# A helical minibinder against a Streptomyces DUF732 protein

## The starting interface

The starting design was a 91-residue helical minibinder that rested mainly through its second and third helices on a DUF732 domain-containing protein from Streptomyces.

Starting design: MKELIKEFKKLLKNAEPNDVIFIIEEQMDLIKDGAPADKAEKRLMRLVKTLEPKQQKLFRRFVKAFVKEYKKMSPKKLKKVMKKLEKEAMQ

Target, possibly one domain of the full protein: MSTIPSPDAGQTKTLTDALSTIKPELAEDEQRAVNRARNVCKDVQDGKDEATVTTNAVERFSGGSAGELTEAQGAEIVKAVKSAFCA

A model of the two together, with the target as the first chain:
């Protein structure tokens, strides 16, 4: 299995700032946000198509205080993950 | 309860820790929200489908064992158990 990148402190701040802009609830728990972002990164590194990566990002980040997310929010999440530590 | 722990130990040995943590966190959210058991199971099974195909059967078994406890155990007690399991997966 390939190793999934883990964001350092600066990359984590970049990630959580971007997630908070999309929806504040996504960044409420830093550890959960990082864990879910790493799951998105794994989909990207596995070479899954963008529609699948986006749909999975919606599923992974929806729920709890965040509620149901849109596909547009999913696309923004994928962009945030790629920009922070997964590209 | 024994079945839940048995399936969890199989996940620790055979599955990606990040995926185990993800599923447990969703399980704890469903306990907190008081979701009906059928909706909780559907949500968890949908999430399992986003995981590696080779490991999905292990996760389905874990989810079914969780739902069994979810139907009968108090929410507070089950949440404590799941927090324990999450901490083990993080080690």
């Amino acid at each position: 299995m390939s190793t999934i990148p883990s964001p350092d402190a600066g990359q984590t701040k970049t990630l959580t700032d971007a997630l908070s802009t999309i929806k504040p609830e996504l960044a409420e728990d830093e550890q959960r946000a990082v864990n879910r972002a790493r799951n998105v990164c794994k989909d990207v590194q596995d070479g899954k198509d963008e529609a699948t990566v986006t749909t999975n990002a919606v599923e992974r980040f929806s729920g709890g205080s965040a509620g149901e997310l849109t596909e547009a929010q999913g696309a923004e999440i994928v962009k945030a993950v790629k920009s922070a530590f997964c590209a | 309860m024994k079945e839940l722990i048995k399936e969890f130990k199989k996940l620790l040995k055979n599955a990606e820790p990040n995926d185990v943590i993800f599923i447990i966190e969703e399980q704890m959210d469903l306990i907190k929200d008081g979701a009906p058991a059928d909706k909780a199971e559907k949500r968890l099974m949908r999430l399992v489908k986003t995981l590696e195909p080779k490991q999905q059967k292990l996760f389905r078994r874990f989810v079914k064992a969780f739902v069994k406890e979810y139907k009968k155990m108090s929410p507070k007690k089950l949440k404590k158990v799941m927090k324990k399991l999450e901490k083990e997966a993080m080690q």

On binder helix 2, N18 hydrogen-bonded to target N35, R38 and N39, F22 lay against target R36 and R60, and E25, E26 and D29 formed salt bridges with target R32 or R36. On helix 3, R43 and R46 paired with target E59. All structures and outcomes described here were computed from models of the interface, not measured.

Each variant introduced mutations into the current lead, the best design up to that point. Residues belong to the binder unless assigned to the target.

## Helices 2 and 3 and their adjoining loops

The first variant combined E16V, at a loop residue that grazed target I4, with R46E, at a salt bridge to target E59. It ranked lower than the starting design and could not be placed reliably on the target. Repulsion between E46 and target E59 was a plausible cause, although neither mutation was tested alone.

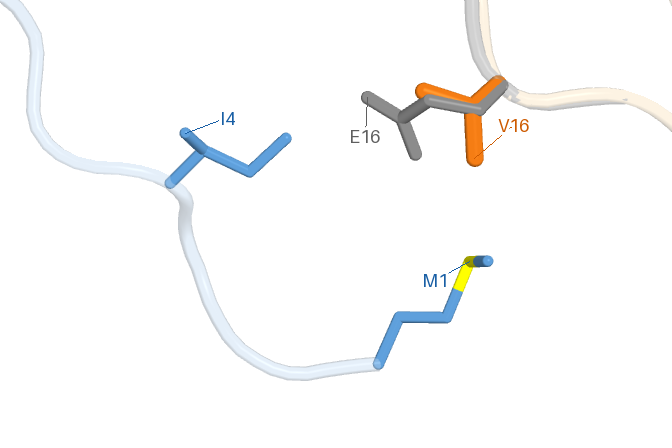
E16V overlaid on the starting pose near target M1 and I4, with the old side chain gray, the new one orange and target residues blue. Only one of the repeated predictions is pictured each time, with dashes for its possible hydrogen bonds; the discussion ignores those that don't recur across predictions.

E52V replaced a loop glutamate that paired with target K42 but lay near the like-charged target D46, while M90Q replaced a helix 5 methionine resting on target Q31. The ranking was essentially unchanged, and the starting design was kept. V52 only brushed target K42, and Q90 had no persistent contact. Salt bridges elsewhere were both gained and lost, so opposing effects may have cancelled.

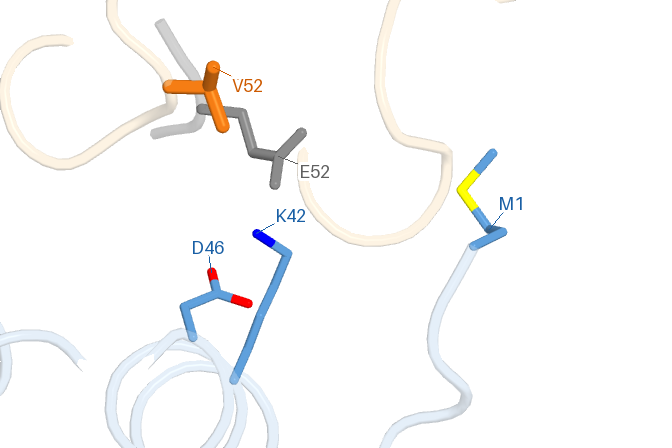
E52V beside target M1, K42 and D46.

On helix 2, D19E lengthened a side chain that scarcely reached target N39, and F22I replaced the ring lying against target R36 and R60. This variant outperformed the starting design in silico and became the current lead. I22 nestled against target N35, R36 and N39, while E19 lightly touched target N39 and K42. E16, N18 and E25 also gained contacts, though L47 and E52 lost some packing. The smaller, branched isoleucine may have let helix 2 settle more closely, but its contribution could not be separated from that of E19.

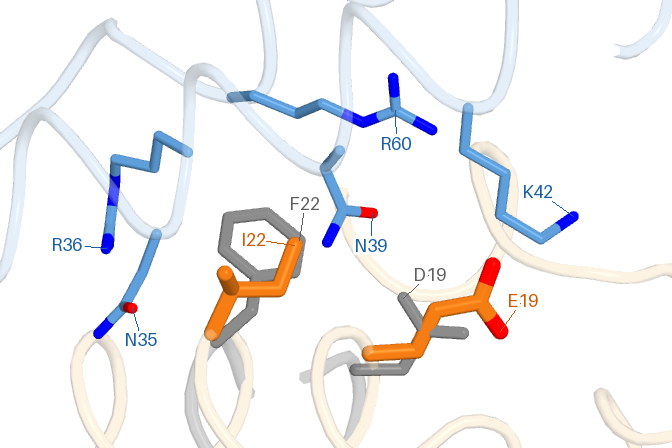
F22I and D19E with target N35, R36, N39, K42 and R60.

E16F and E86D altered a loop residue now packed against target I4 and a helix 5 residue hydrogen-bonded to target Q31. The calculation strongly disfavored the pair. With no dependable pose to inspect, the cause remained open: the ring may have fitted poorly, or the aspartate may have fallen short of its partner.

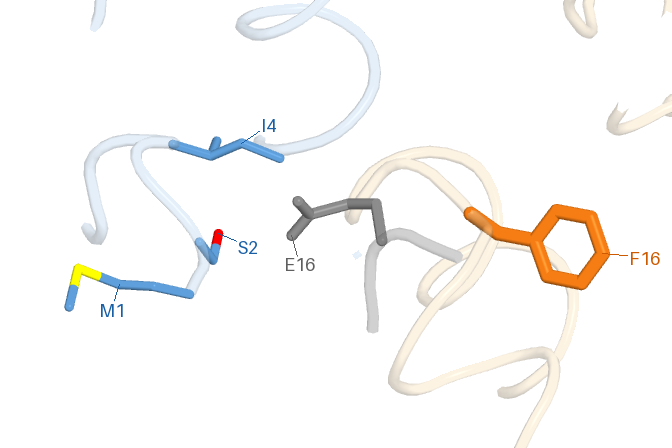
E16F overlaid on the lead's pose near target M1, S2 and I4.

Next came N18D, at a residue touching target R38 and N39, and L47K, at a helix 3 leucine lying against target R60. The variant ranked lower. D18 gained a salt bridge to target R38, and K47 hydrogen-bonded to the target backbone but sat close to target R36. That repulsion, with contacts lost by E16 and E25, probably outweighed the gains.

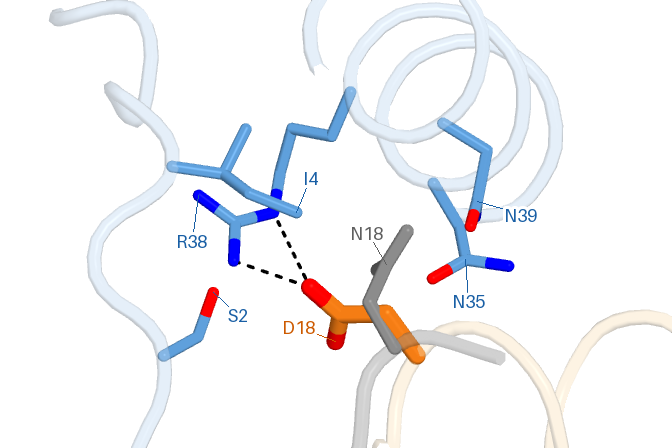
N18D among target N35, R38 and N39.

N18Y changed the same asparagine, together with T50D at a threonine that contacted target N56 and E59 and hydrogen-bonded through its backbone to target R60. This design was expected to be a much weaker binder, and its placement was uncertain. Tyrosine may have crowded a compact polar site, and aspartate may have been repelled by target E59.

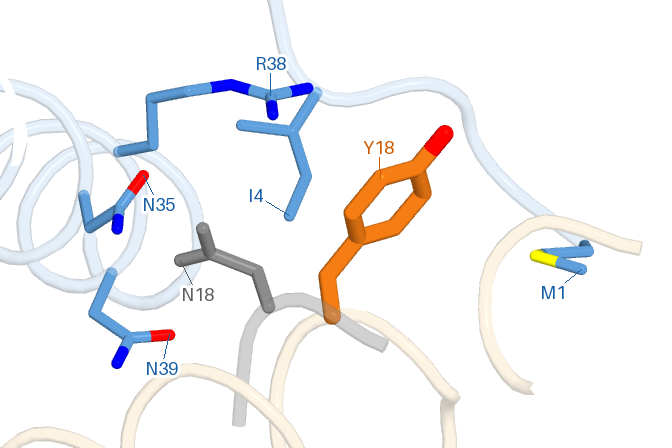
N18Y with target I4, N35, R38 and N39.

K32E reversed a helix 2 charge with no regular target partner, and R46K exchanged the arginine paired with target E59 for lysine. The calculation favored this variant, and both mutations were carried forward. K46 kept the salt bridge and added packing against target E59, while I22 gained contact with target R60. E32 remained unpaired, but its negative charge may have suited the arginine-rich target surface from a distance. Either mutation could have supplied the gain.

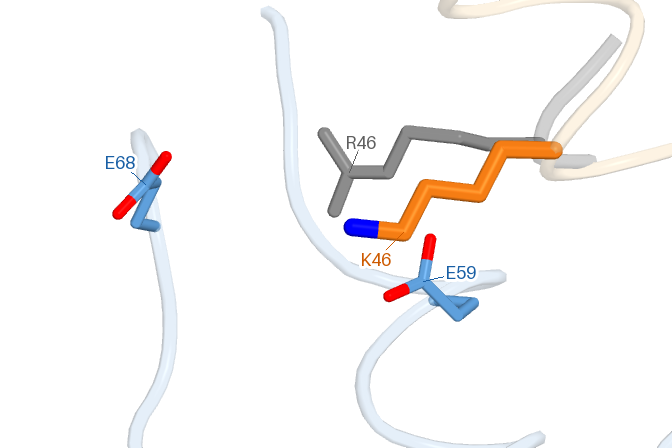
R46K beside target E59 and E68.

K39E on helix 3 and L58E on helix 4 both changed residues without a lasting target contact. The variant ranked far below the current lead. Neither glutamate engaged the target, yet N18 lost contacts with target R38 and N39. The effect was presumably indirect, perhaps because a charge in place of leucine disturbed the binder's own packing.

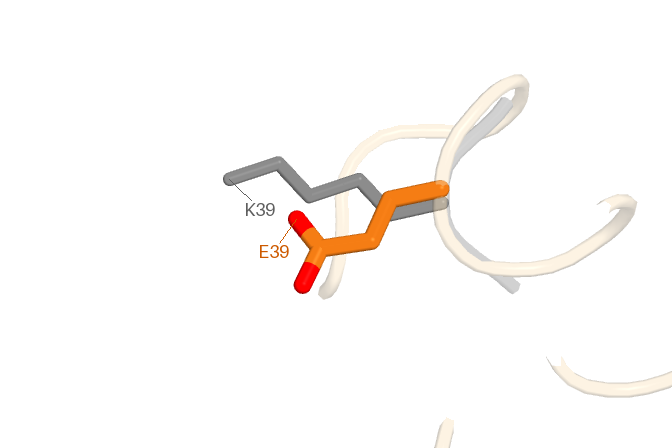
K39E, with no target residue close enough to be drawn.

## The target's N-terminus and the surface around target N35

E16R and P17S changed the entrance to helix 2, where E16 hydrogen-bonded to target S2 and lay against target S2 and I4, and P17 also touched target S2. The pair underperformed badly in silico, yielding no trustworthy pose. Arginine may have been unwelcome near target K42, and losing proline may have loosened the start of the helix.

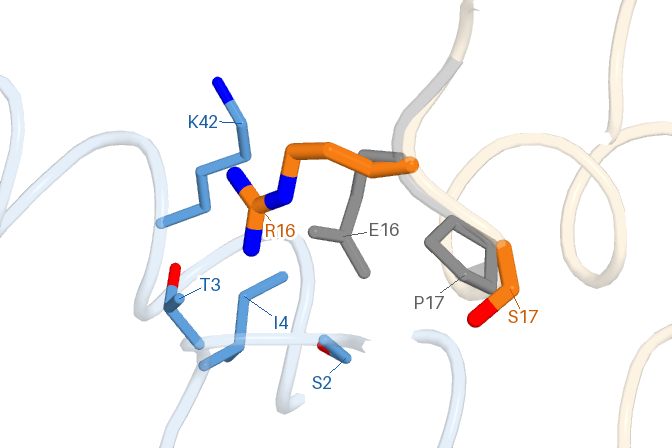
E16R and P17S overlaid on the lead's pose near target S2, I4 and K42.

E19D and I22F restored two starting residues. By then E19 formed a salt bridge with target K42, and I22 contacted target N35, R36, N39 and R60. The reversion ranked far lower. D19 lost the salt bridge, F22 reached only the two arginines, and E16, N18 and E25 each lost a contact. This suggested that glutamate's reach and isoleucine's shape, taken together, helped to seat the neighboring residues.

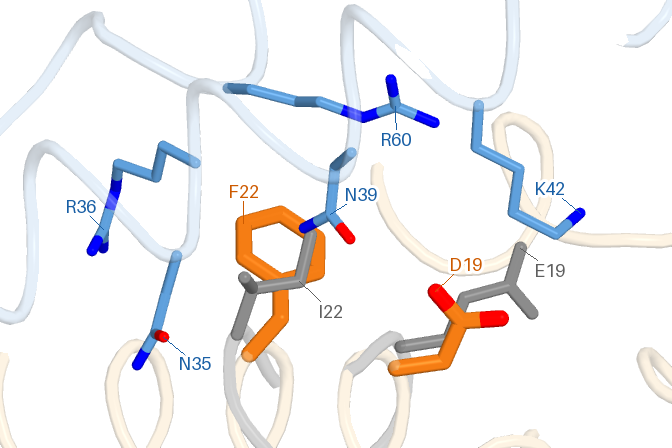
I22F and E19D with target N35, R36, N39, K42 and R60.

E16S shortened the residue lying against target S2 and I4, while I21H replaced an isoleucine resting on target N35. The predicted result was a much weaker binder. H21 touched target R32 and hydrogen-bonded to target N35, but the binder shifted, S16 disengaged, and N18 lost contacts with target N35, R38 and N39. The local gain apparently could not offset that disruption.

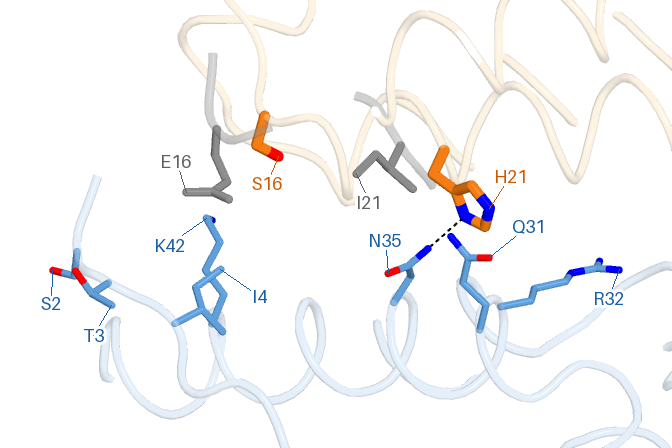
E16S and I21H with target S2, I4, R32 and N35.

I21L altered the same isoleucine, and E25T replaced a glutamate that hydrogen-bonded to target Q31 and N35, lay against target R32 and paired with target R36. The variant was strongly disfavored by the calculation. L21 made no stable contact, T25 retained only the packing against target R32, and E16 and N18 lost contacts too. Side-chain shape at 21 and length and charge at 25 may all have mattered.

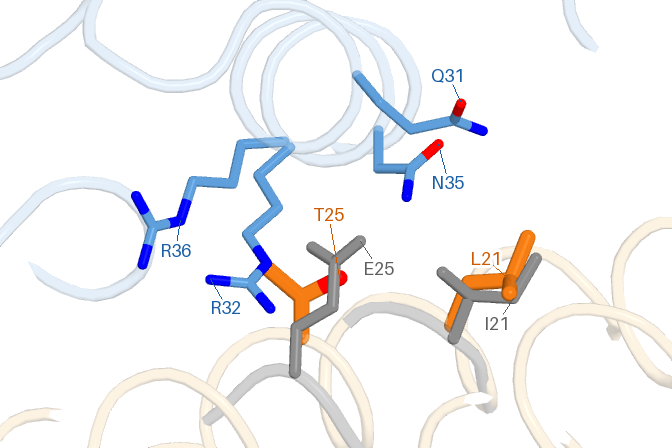
E25T and I21L facing target Q31, R32, N35 and R36.

## The target's arginines and the region from target E59 to G64

D33V changed a helix 2 residue that skimmed target G64, and T50H changed the threonine set against target N56, E59 and R60. The design ranked far lower, with no well-defined binding mode. Together with the T50D variant, this hinted that a small, neutral residue suited position 50, although both results involved a second mutation.

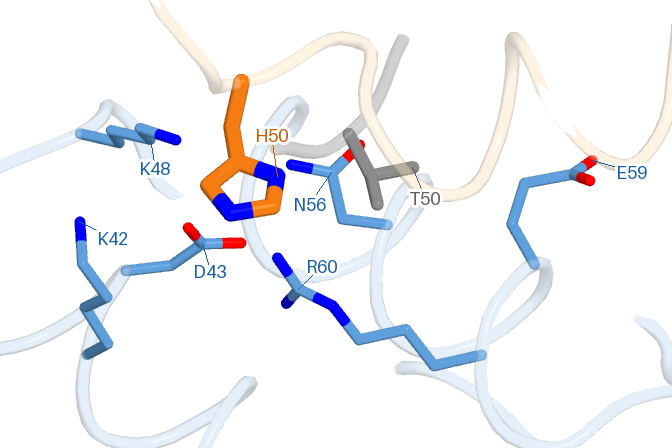
T50H overlaid on the lead's pose near target N56, E59 and R60.

E19D was then paired with L47M, changing the partners of target K42 and R60, respectively. This combination underperformed by a wide margin in silico. No reliable contacts were available to explain why, but the result was consistent with aspartate being too short to reach target K42.

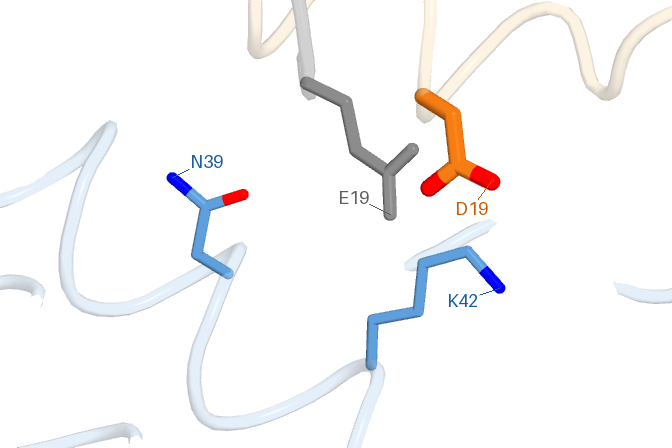
E19D near target N39 and K42.

D29E lengthened the helix 2 acid paired with target R32, and R43K replaced a helix 3 arginine that no longer held a steady contact. The variant was expected to be a stronger binder and became the current lead. E29 bridged both target R32 and R36, packed against the former and hydrogen-bonded to the backbone of target G64. K43 engaged target E59 through a salt bridge and a hydrogen bond to its backbone. Glutamate's extra methylene probably brought more partners within reach, though both mutations may have contributed.

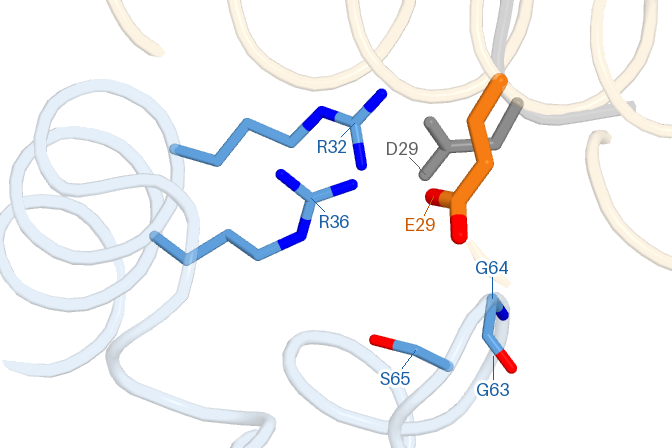
D29E with target R32, R36 and G64.

E25D shortened the glutamate hydrogen-bonded to target Q31 and N35, while L47Y enlarged the leucine against target R60. The calculation heavily disfavored this variant and found no convincing pose. Reduced reach at 25 and excess bulk at 47 were both possible causes.

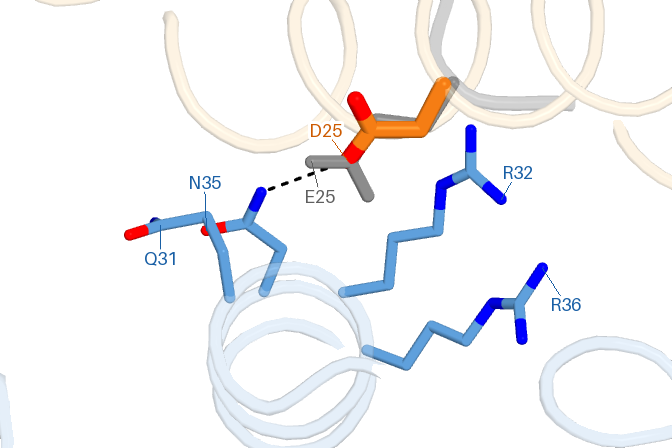
E25D near target Q31, R32, N35 and R36.

The same E25D mutation was also combined with E32I, at a position lacking a consistent target contact. This variant ranked far lower. D25 kept a hydrogen bond to target N35, but neither it nor E86 bonded to target Q31, and I32 merely grazed target R32. Glutamate's length thus appeared useful at 25, although removing the charge at 32 may also have been costly.

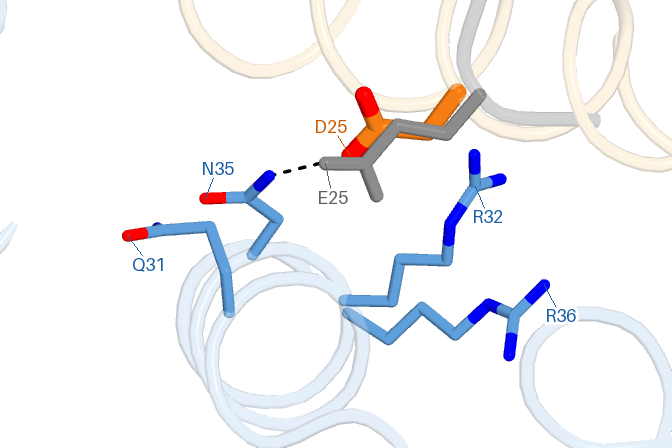
E25D with target Q31, R32, N35 and R36.

E16D shortened the loop residue contacting target S2, I4 and K42, and E29K reversed the charge held between target R32 and R36. The pair was predicted to be a much weaker binder and had no reliable placement. Lysine between two arginines was a likely source of repulsion, though the shorter acid at 16 may have added to the loss.

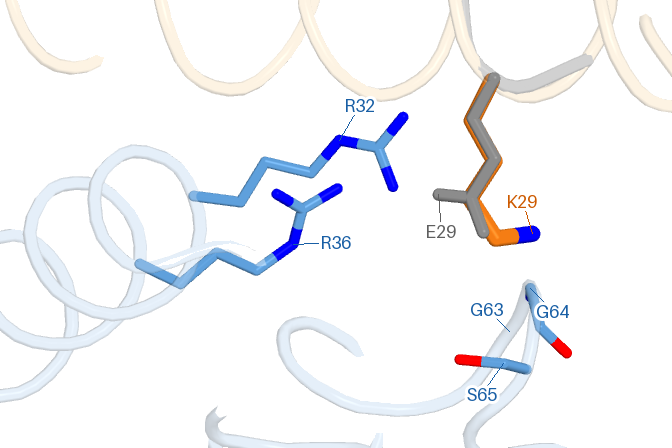
E29K overlaid on the lead's pose near target R32, R36 and G64.

## The interface as a whole

The best design was the lead that emerged from D29E and R43K, which also carried D19E, F22I, K32E and R46K. It ranked far higher than the starting design, and its interface was predicted with confidence.

Final design: MKELIKEFKKLLKNAEPNEVIIIIEEQMELIEDGAPADKAEKKLMKLVKTLEPKQQKLFRRFVKAFVKEYKKMSPKKLKKVMKKLEKEAMQ

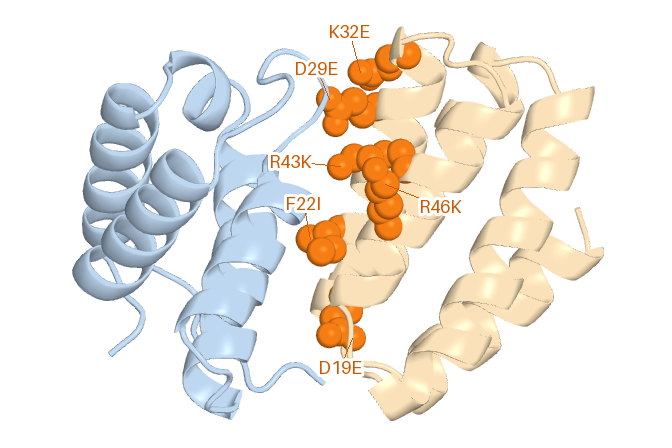
The final complex, with the target pale blue, the binder pale orange and side chains that differ from the start as orange spheres.

The predictions favored an acidic helix 2 facing the target's basic residues, with E19 reaching target K42, E26 reaching target R36, and E29 spanning target R32 and R36. Glutamate was also preferred at 25, where it hydrogen-bonded to target Q31 and N35. Branched isoleucines at 21 and 22 supplied packing, a compact, neutral N18 engaged target N35, R38 and N39, and E16 and P17 held the target's N-terminus. On helix 3, the favored arrangement placed lysines at 43 and 46 beside target E59, with uncharged L47 and T50 against target R60. E52 and M90 appeared more tolerant of change.

Because mutations came in pairs, these preferences remained inferences. The calculations disfavored variants that shortened the glutamates at 19 or 25, replaced E16, I21 or L47, put rings at 18, 22 or 50, or set like charges against the target's arginines or target E59, as well as the one with acids at 39 and 58, outside the interface. What they favored was mostly conservative: complementary charges on side chains long enough to reach their partners, arranged around compact hydrophobic contacts.